# Nanobody mutations at an acidic and hydrophobic surface of a DGC domain protein

This site on a DGC domain protein sets aliphatic side chains beside exposed carboxylates and open loop backbone. A binder has to cover the nonpolar surface without stranding the polar groups, which need new hydrogen-bonding partners wherever they lose water.

Target sequence: MRKKDLPIVYSCSGCSSAAQTANSVAIKMDRESIAEMSCIAGVGGDVKPLVDTAKSGRDIIAIDGCPLACCKNVLARHDVKPKHHFDLSHFKIPKRKGQDPDPTNVYHAYDQVLANILQR

Starting nanobody (VHH): QWQLVESGGGLVQAGGSLRLSCTASGFTVRDKYMAWYRQTAGNEREWVAFIYLDGMQRYAKSVKGRFTISRDNAKNTVYLQMNSLKPEDTAVYYCATVRRLRPGRIAKFYWGQGTPVTVSS

Co-folded model of the target and the binder:
């Protein structure tokens, strides 16, 4: 199975536990072959191959750790609207500066994201 | 042609146990996400349990500690062992797997027909 046959997942990557939870969920989606994780920082930096990937027409899943929606806003700079957008604050995932994500919260967020996107 | 066939549902008294089976054809359960969902009349299907590609098992809070998802690769079957059943567990139970229908698109659940479970008080 080729990775380009998968939808794309982007996550925020800040230092908070919520941002790191979003990143961990995207990594799990990639390792479980639910989506291909791509680099949001490259899209934000206008790196052409990464922008081209974001504009490829593949379904996009965007995962943000809080209402600031950095991942979604980076995509919007390039007129890219994700098919699904998740804000982990809605999953009762606490944002704690300088802390690693709690593994239970990572699995909880992952379960919720999967249930949402696979059901619809 | 993929098929999922659930069985093992029925009527049981509160505190009792049931084991649901989901037999797959057209694909192997070893290579798939497998899920159990349940649905009551007038409501959306709600998640009960997942078994991931790596074999990790996850459960909804309402069933954790009482229900166990497992798979038997030799029989190409997924099970839901339901213990300490409560009237609130009354629902039609559905087996599901992930199926990718189009390149570049998000995969979707492929559902079985469902098996009804009634837990009487």
């Amino acid at each position: 199975m080729r990775k380009k046959d998968l939808p794309i997942v982007y996550s925020c990557s800040g230092c908070s536990s919520a941002a790191q939870t979003a990143n961990s969920v995207a990594i799990k989606m990639d390792r479980e072959s639910i989506a291909e994780m791509s680099c949001i920082a490259g899209v934000g930096g206008d790196v052409k191959p990464l922008v081209d990937t974001a504009k490829s027409g593949r379904d996009i899943i965007a995962i943000d750790g809080c209402p600031l929606a950095c991942c979604k806003n980076v995509l919007a700079r390039h007129d890219v609207k994700p098919k699904h957008h998740f804000d982990l604050s809605h999953f009762k995932i606490p944002k704690r500066k300088g802390q690693d994500p709690d593994p239970t919260n990572v699995y909880h967020a992952y379960d919720q994201v999967l249930a949402n996107i696979l059901q619809r | 042609q993929w098929q999922l066939v659930e069985s093992g549902g029925g009527l049981v008294q509160a505190g009792g146990s049931l084991r649901l089976s989901c037999t797959a054809s057209g694909f192997t359960v070893r290579d798939k996400y497998m899920a159990w969902y349940r649905q009551t009349a007038g409501n959306e299907r709600e998640w009960v349990a997942f078994i991931y590609l790596d074999g990790m098992q996850r459960y909804a809070k309402s069933v954790k500690g009482r229900f166990t998802i497992s798979r038997d690769n030799a029989k190409n079957t997924v099970y839901l062992q339901m213990n300490s059943l409560k009237p609130e567990d009354t629902a039609v139970y559905y087996c599901a797997t992930v199926r990718r229908l189009r390149p570049g698109r998000i995969a979707k659940f492929y559902w079985g027909q469902g098996t009804p479970v009634t837990v009487s008080s």

All structures and outcomes here are computational predictions, and none has been tested experimentally. Numbering is sequential along each chain and follows no antibody scheme.

In the starting model, the nanobody's CDR2 lies against the helices carrying target Glu32, Tyr107, Asp111 and Leu114, while CDR3 reaches target Asp5, Pro7, Asp59 and Leu118. Each variant is compared with its parent, the best design up to that point.

## Arg100Tyr

Arg100Tyr in CDR3 ranks lower than the parent. The arginine rests against target Met1, and the tyrosine variant cannot be placed reliably on the target. That modest original contact does not explain the drop, and Arg100 stays.

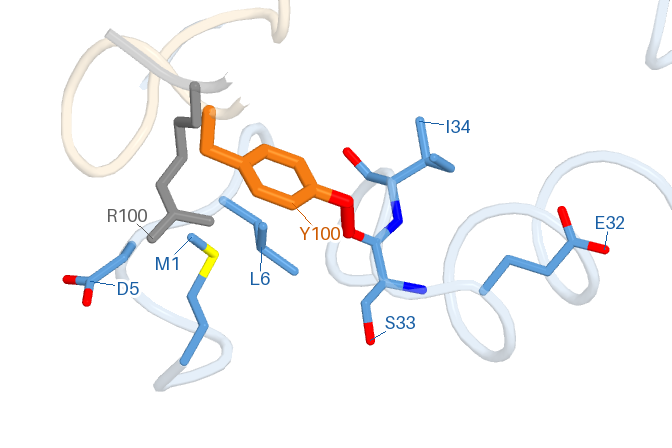
Arg100Tyr near target Met1, Leu6 and Ser33, with the old side chain in gray, the new one in orange and target residues in blue. Here and below, any dashes link polar atoms that lie close in one sampled model; a bond that most other predictions lack is treated as absent in the text.

## Arg58Tyr

Arg58Tyr in CDR2 underperforms badly in silico and is dropped. Binder Arg58 lies against target Tyr107 and forms a salt bridge with target Asp111, whereas the variant yields no dependable complex. A rigid, neutral ring may be unable to present a hydrogen-bond donor where the carboxylate needs one.

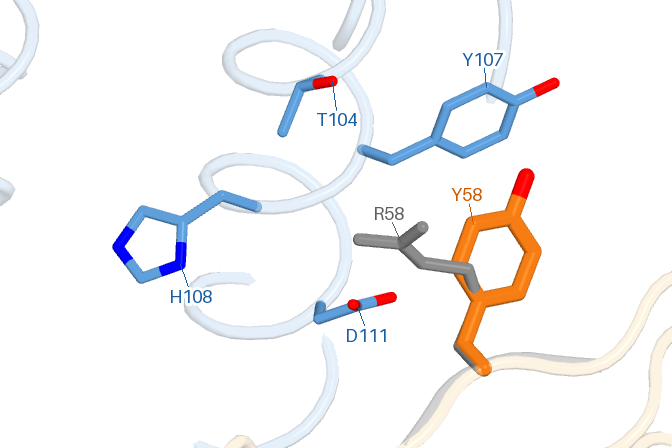
Arg58Tyr overlaid on the parent's pose, beside target Tyr107, His108 and Asp111.

## Tyr33Phe and Arg105Asp

Together, Tyr33Phe in CDR1 and Arg105Asp in CDR3 rank far worse, and neither is kept. The first removes the hydroxyl from a tyrosine that hydrogen-bonds to target Glu32 and Tyr110. The second reverses the charge of a residue salt-bridged to target Asp59. The variant's binding mode is uncertain, and either mutation could be responsible.

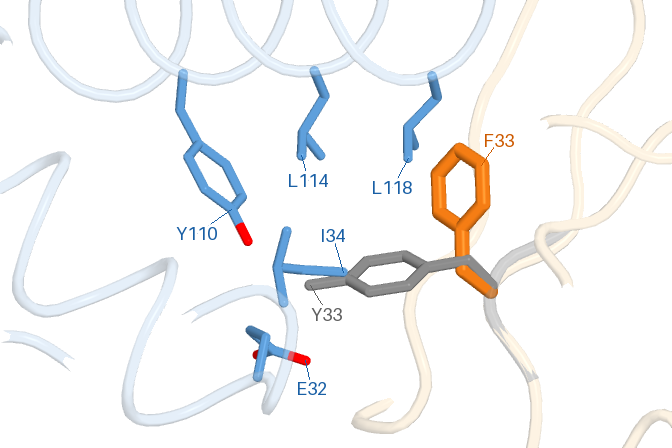
Tyr33Phe superimposed on the parent's pose, with target Glu32, Ile34 and Tyr110.

## Arg105Glu

On its own, Arg105Glu is expected to reduce affinity sharply. The parent's arginine pairs with target Asp59 and hydrogen-bonds to the backbone of target Gly57. No trustworthy placement emerges for the variant, but glutamate would probably repel the aspartate and cannot donate that hydrogen bond. Arginine is retained.

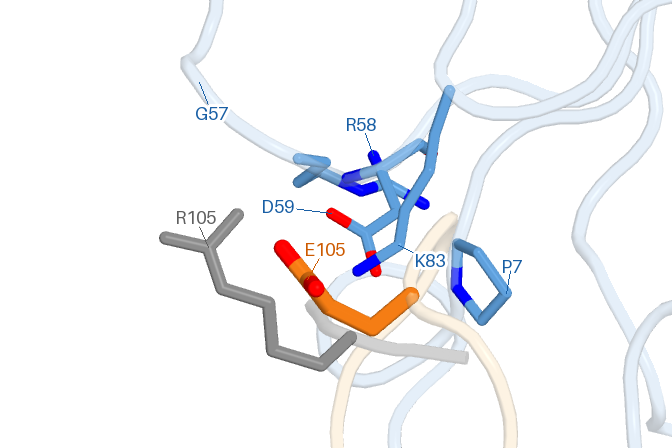
Arg105Glu laid over the parent's pose, near target Gly57, Asp59 and Lys83.

## Phe109Tyr

Phe109Tyr in CDR3 is far inferior by the score and is discarded. The phenylalanine sits against target Leu118, and their backbones share a hydrogen bond. With tyrosine the complex is poorly defined. An added hydroxyl may be awkward beside a nonpolar partner, although the contacts do not account for so large a loss.

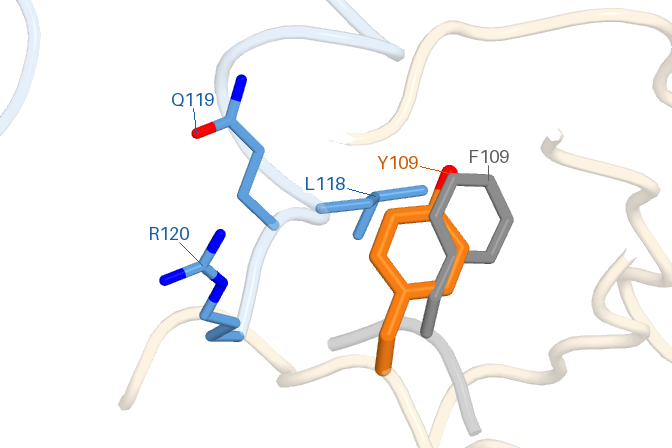
Phe109Tyr beside target Leu118, Gln119 and Arg120.

## Gly104Arg

With Gly104Arg in CDR3, the design ranks much lower, so glycine stays. Binder Gly104 makes main-chain hydrogen bonds to the backbones of target Asp5 and Asp59. Arginine might seem suited to such acidic neighbours, but the variant has no reliable pose. The close approach of the backbones likely leaves little room for a long side chain.

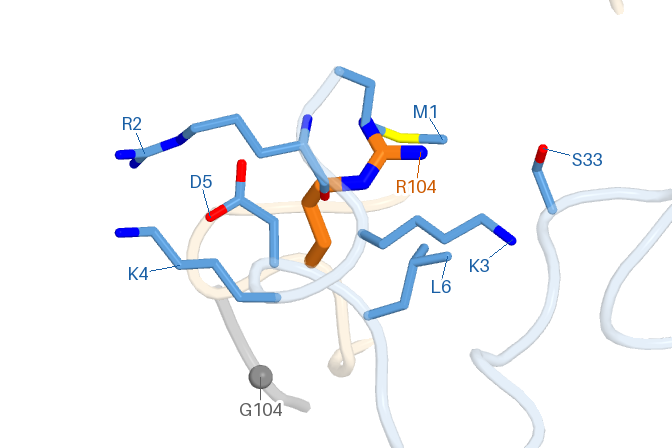
Gly104Arg overlaid on the parent's pose, among target Lys4, Asp5 and Leu6.

## Arg58Asn

Arg58Asn ranks about level with the parent and is not adopted. Asparagine replaces the salt bridge to target Asp111 with a hydrogen bond and gives up the contact with target Tyr107. Elsewhere, binder Val98 gains contact with target Ile34, and binder Lys108 loses its hydrogen bonds to the target backbone. This suggests that a well-placed donor at position 58 can suffice without a charge.

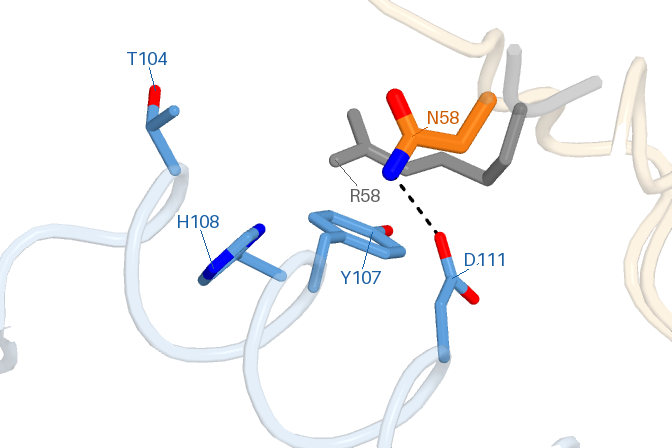
Arg58Asn with target Tyr107, His108 and Asp111.

## Lys108Ser

Lys108Ser in CDR3 outperforms the parent in silico and is carried forward. The lysine hydrogen-bonds to the backbones of target Ile117 and Arg120, while serine only grazes target Leu118. Binder Phe109 gains contact with target Gln119, and binder Phe50 loses its contact with target Leu114. These exchanges do not clearly explain the gain, though a short side chain may let the loop settle more easily against the target's C-terminus.

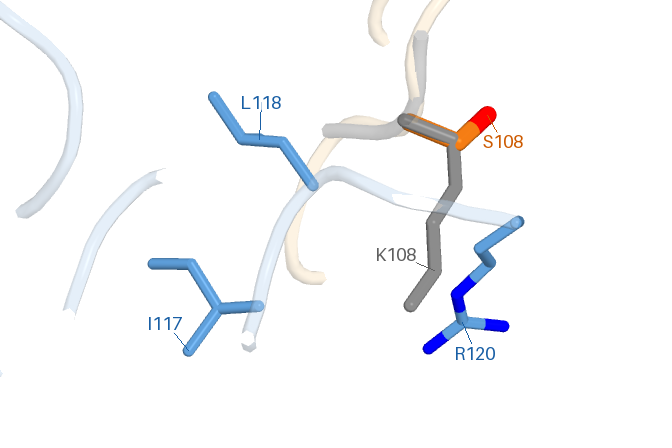
Lys108Ser next to target Ile117, Leu118 and Arg120.

## Met56Thr and Ile106Thr

Combining Met56Thr in CDR2 with Ile106Thr in CDR3 gives a variant that ranks far below the new parent and is set aside. Met56 leans on target Tyr107, and Ile106 nestles among target Pro7, Ile61, His84 and Ile117. The variant cannot be positioned with confidence. Smaller, more polar threonines could weaken either contact, and their effects cannot be separated.

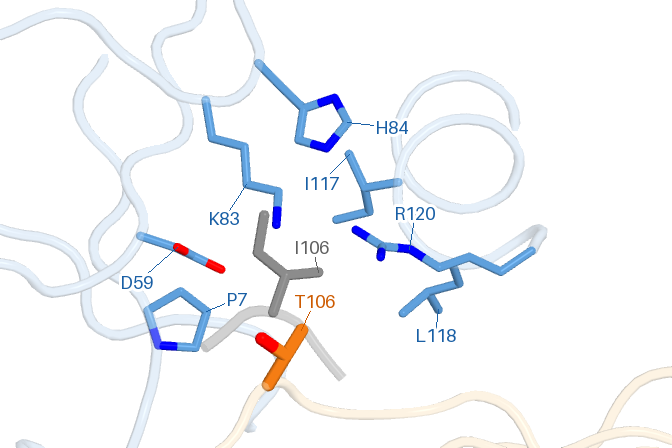
Ile106Thr placed on the parent's pose, with target Pro7, Asp59, His84 and Ile117.

## Phe109Leu

Phe109Leu is expected to enhance affinity, and it joins Ser108 in the parent. Phenylalanine touches target Leu118 and Gln119, whereas leucine keeps only the Leu118 contact. Taken with the tyrosine result, this suggests that a compact aliphatic group fits against the target's leucine better than an aromatic ring does.

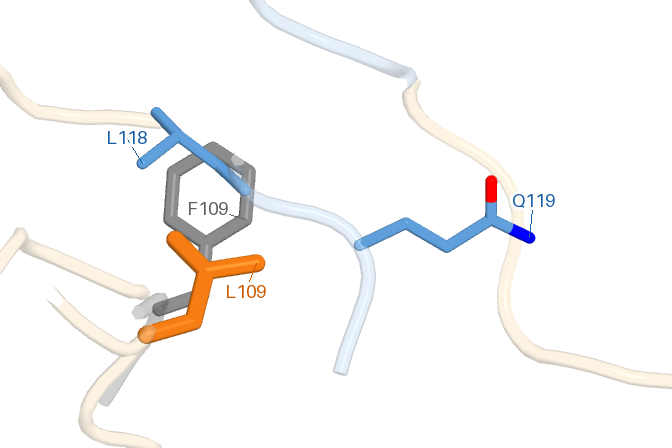
Phe109Leu against target Leu118 and Gln119.

## Gly104Asn

Gly104Asn ranks worse and is not kept. Asparagine preserves the main-chain hydrogen bonds to target Asp5 and Asp59 and adds contact with the target's Arg58, so lost contacts are not the explanation. Since arginine also lowers the ranking here, the loop may depend on glycine's small size or its freedom of backbone angles.

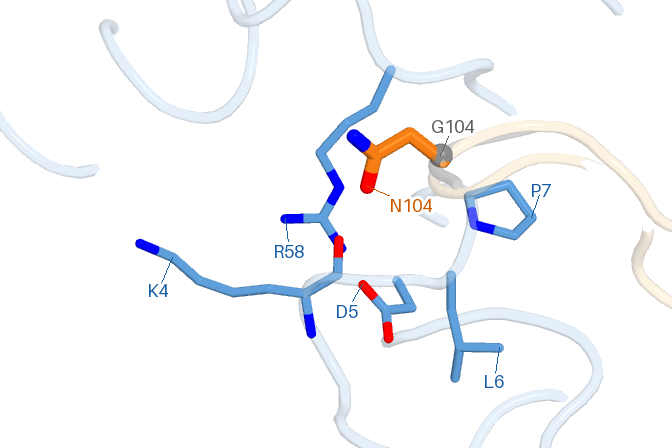
Gly104Asn near target Asp5, Pro7 and Arg58.

## Arg58Phe

By the score, Arg58Phe is greatly inferior, and the binder keeps its arginine. Phenylalanine cannot replace the salt bridge to target Asp111, and the variant finds no convincing pose. With tyrosine also costly and asparagine tolerated, the likely requirement is a polar group that can reach the carboxylate without a bulky ring.

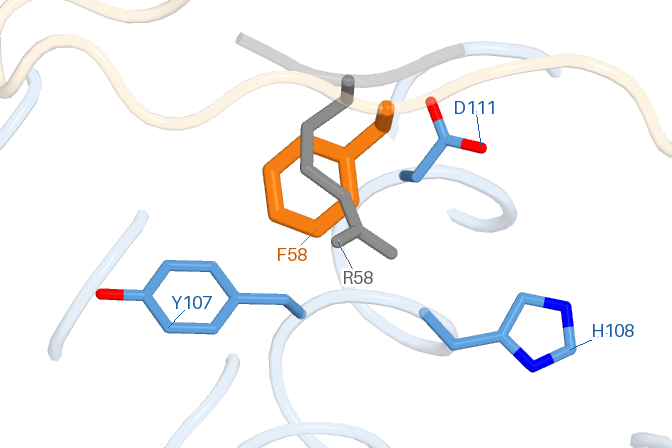
Arg58Phe beside target Tyr107, His108 and Asp111.

## Arg105Phe and Ala107Val

The CDR3 pair Arg105Phe and Ala107Val ranks much worse and is dropped. Phenylalanine can reproduce neither of the arginine's polar links, to target Asp59 and Gly57. Valine adds bulk where binder Ala107 only brushes target Leu118. The resulting geometry is uncertain, and although the lost salt bridge is a plausible cause, valine may contribute.

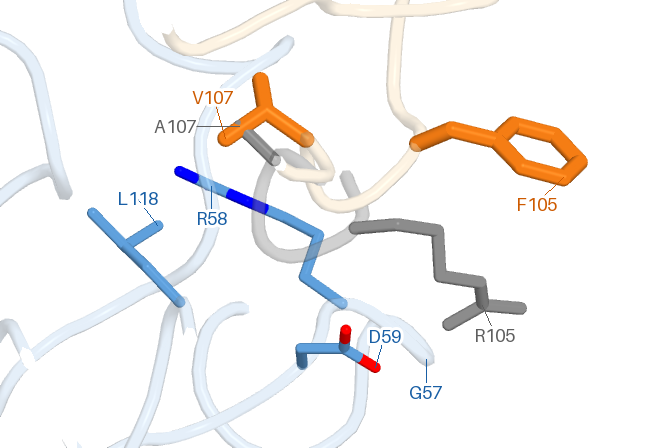
Arg105Phe and Ala107Val overlaid on the parent's pose, with target Gly57, Asp59 and Leu118.

## Tyr33Leu and Tyr52Phe

Tyr33Leu in CDR1 with Tyr52Phe in CDR2 underperforms in silico, leaving the parent unchanged. In this parent, Tyr33 lies against target Leu114 and Leu118, while the replacement leucine scarcely reaches the target. Phe52 still covers target Tyr110 and Leu114 but lacks the tyrosine's hydrogen bond to target Asp111. A salt bridge from binder Asp54 to target Lys28 also disappears. The lost polar contacts may matter, though neither mutation is tested alone.

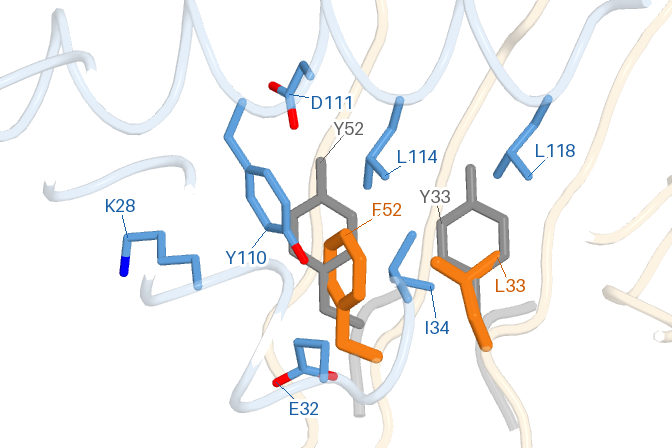
Tyr52Phe and Tyr33Leu among target Glu32, Tyr110, Asp111 and Leu114.

## Tyr33Leu and Phe50His

Tyr33Leu with Phe50His in CDR2 ranks higher, and both mutations enter the parent. Leu33 gives up the tyrosine's packing against target Leu114 and Leu118, and His50 makes only glancing contact with target Asp111, on which phenylalanine rests in the previous design. The added contacts lie elsewhere: binder Tyr52 meets target Glu32, binder Val98 meets target Ile34, and binder Leu109 forms a main-chain hydrogen bond with target Gln119.

The smaller side chains may let their neighbours seat better. Because Leu33 appears in both a lower-ranked and a higher-ranked pair, the accompanying mutation evidently matters, and the credit here belongs to the combination.

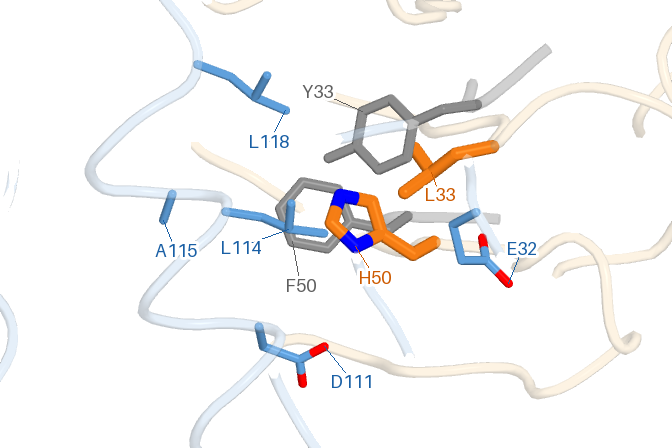
Tyr33Leu and Phe50His with target Glu32, Asp111, Leu114 and Leu118.

## Tyr52Asn and Gly104Arg

Tyr52Asn plus Gly104Arg is expected to reduce affinity substantially, and neither is retained. The first removes a ring that touches target Glu32, Tyr107, Tyr110 and Leu114 and hydrogen-bonds to target Asp111. The second adds bulk where the loop meets the backbones of target Asp5 and Asp59. No reliable complex results. Gly104Arg alone is very costly in an earlier parent, so this variant says little about Asn52.

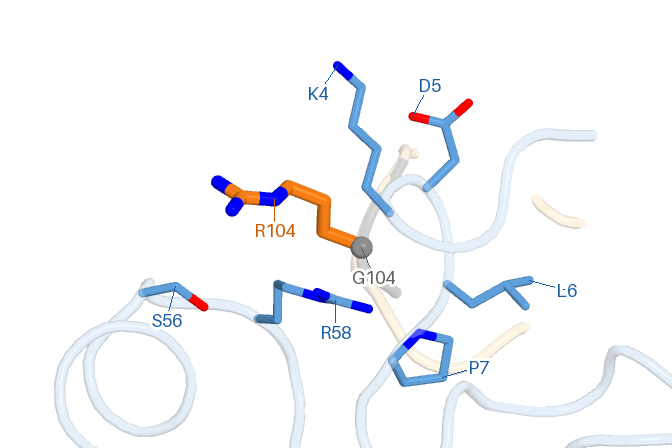
Gly104Arg near target Asp5, Leu6, Pro7 and Arg58.

## Arg105Ile and Leu109Tyr

The variant carrying Arg105Ile and Leu109Tyr is inferior by the score and is set aside. Isoleucine still touches target Asp59 but loses the salt bridge and the hydrogen bond to target Gly57. Tyr109 contacts target Leu118 and Gln119, and its main-chain hydrogen bond moves from Gln119 to Leu118. Binder His50 gains a hydrogen bond to target Asp111, while binder Tyr52 parts from target Leu114. Earlier results at both positions make either mutation a plausible cause.

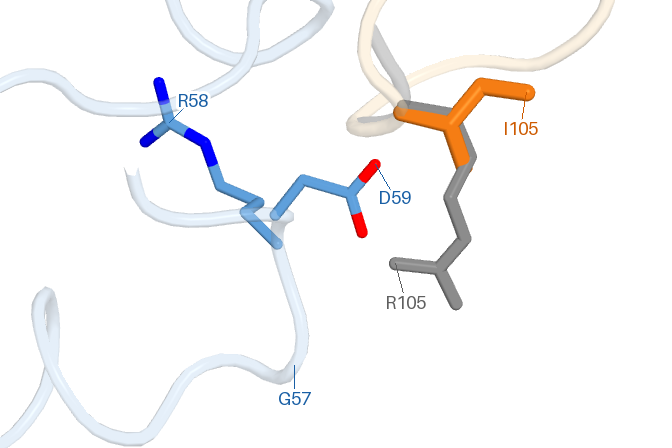
Arg105Ile beside target Gly57, Arg58 and Asp59.

## Met56Leu and Ile106Tyr

Met56Leu with Ile106Tyr ranks far lower and is not adopted. Leucine puts a branched side chain where methionine meets target Tyr107. Tyrosine puts a large ring where isoleucine fits among target Pro7, Ile61 and Ile117. Crowding there is a reasonable guess, but the variant's placement is unresolved and Leu56 may share the blame.

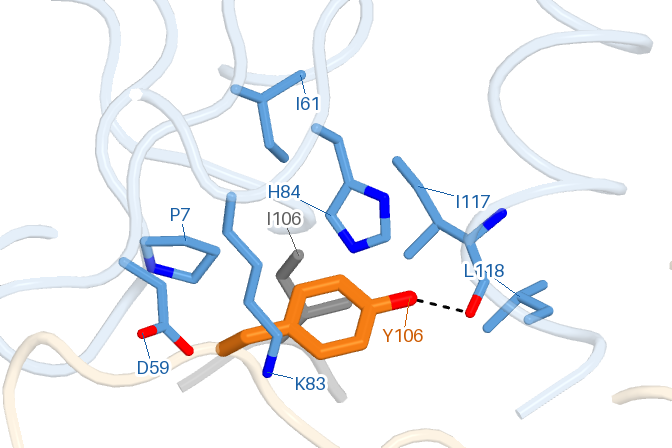
Ile106Tyr among target Pro7, Asp59, Ile61 and Ile117.

## The design with Tyr33Leu, Phe50His, Lys108Ser and Phe109Leu

The highest-ranked design carries these four mutations. It ranks far better than the starting nanobody, and its interface is predicted with moderate confidence.

Final sequence: QWQLVESGGGLVQAGGSLRLSCTASGFTVRDKLMAWYRQTAGNEREWVAHIYLDGMQRYAKSVKGRFTISRDNAKNTVYLQMNSLKPEDTAVYYCATVRRLRPGRIASLYWGQGTPVTVSS

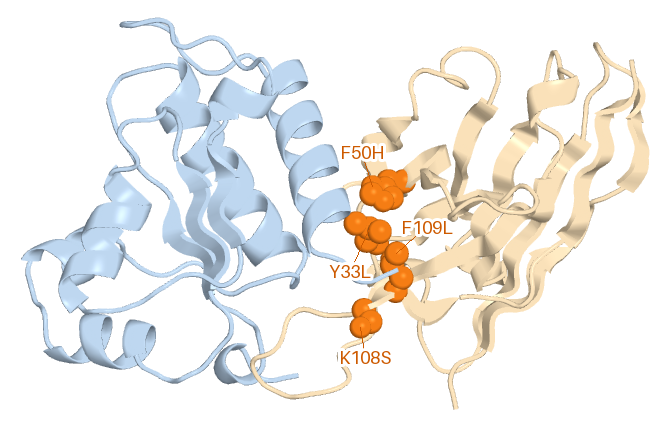
The whole final complex, with the target in pale blue, the binder in pale orange and the side chains that differ from the start as orange spheres.

## What this target wants from a binder

In CDR3, the predictions favor glycine at 104 against the backbones of target Asp5 and Asp59, and arginine at 105 to engage target Asp59 and Gly57. They also favor isoleucine at 106, against target Pro7, Ile61 and Ile117, although that evidence comes only from paired mutations.

In CDR2, the models favor a hydrogen-bond donor for target Asp111 at position 58, where arginine and asparagine rank alike. Binder Tyr52 combines broad packing with another hydrogen bond to that aspartate, and binder Met56 covers target Tyr107. Both look worth keeping, though neither is varied alone.

Around these anchors, smaller side chains are predicted to do better: serine at 108, leucine at 109, and Leu33 together with His50. The rankings argue against aromatic rings at 58, tyrosine at 100 or 109, a negative charge at 105, and added bulk at 104.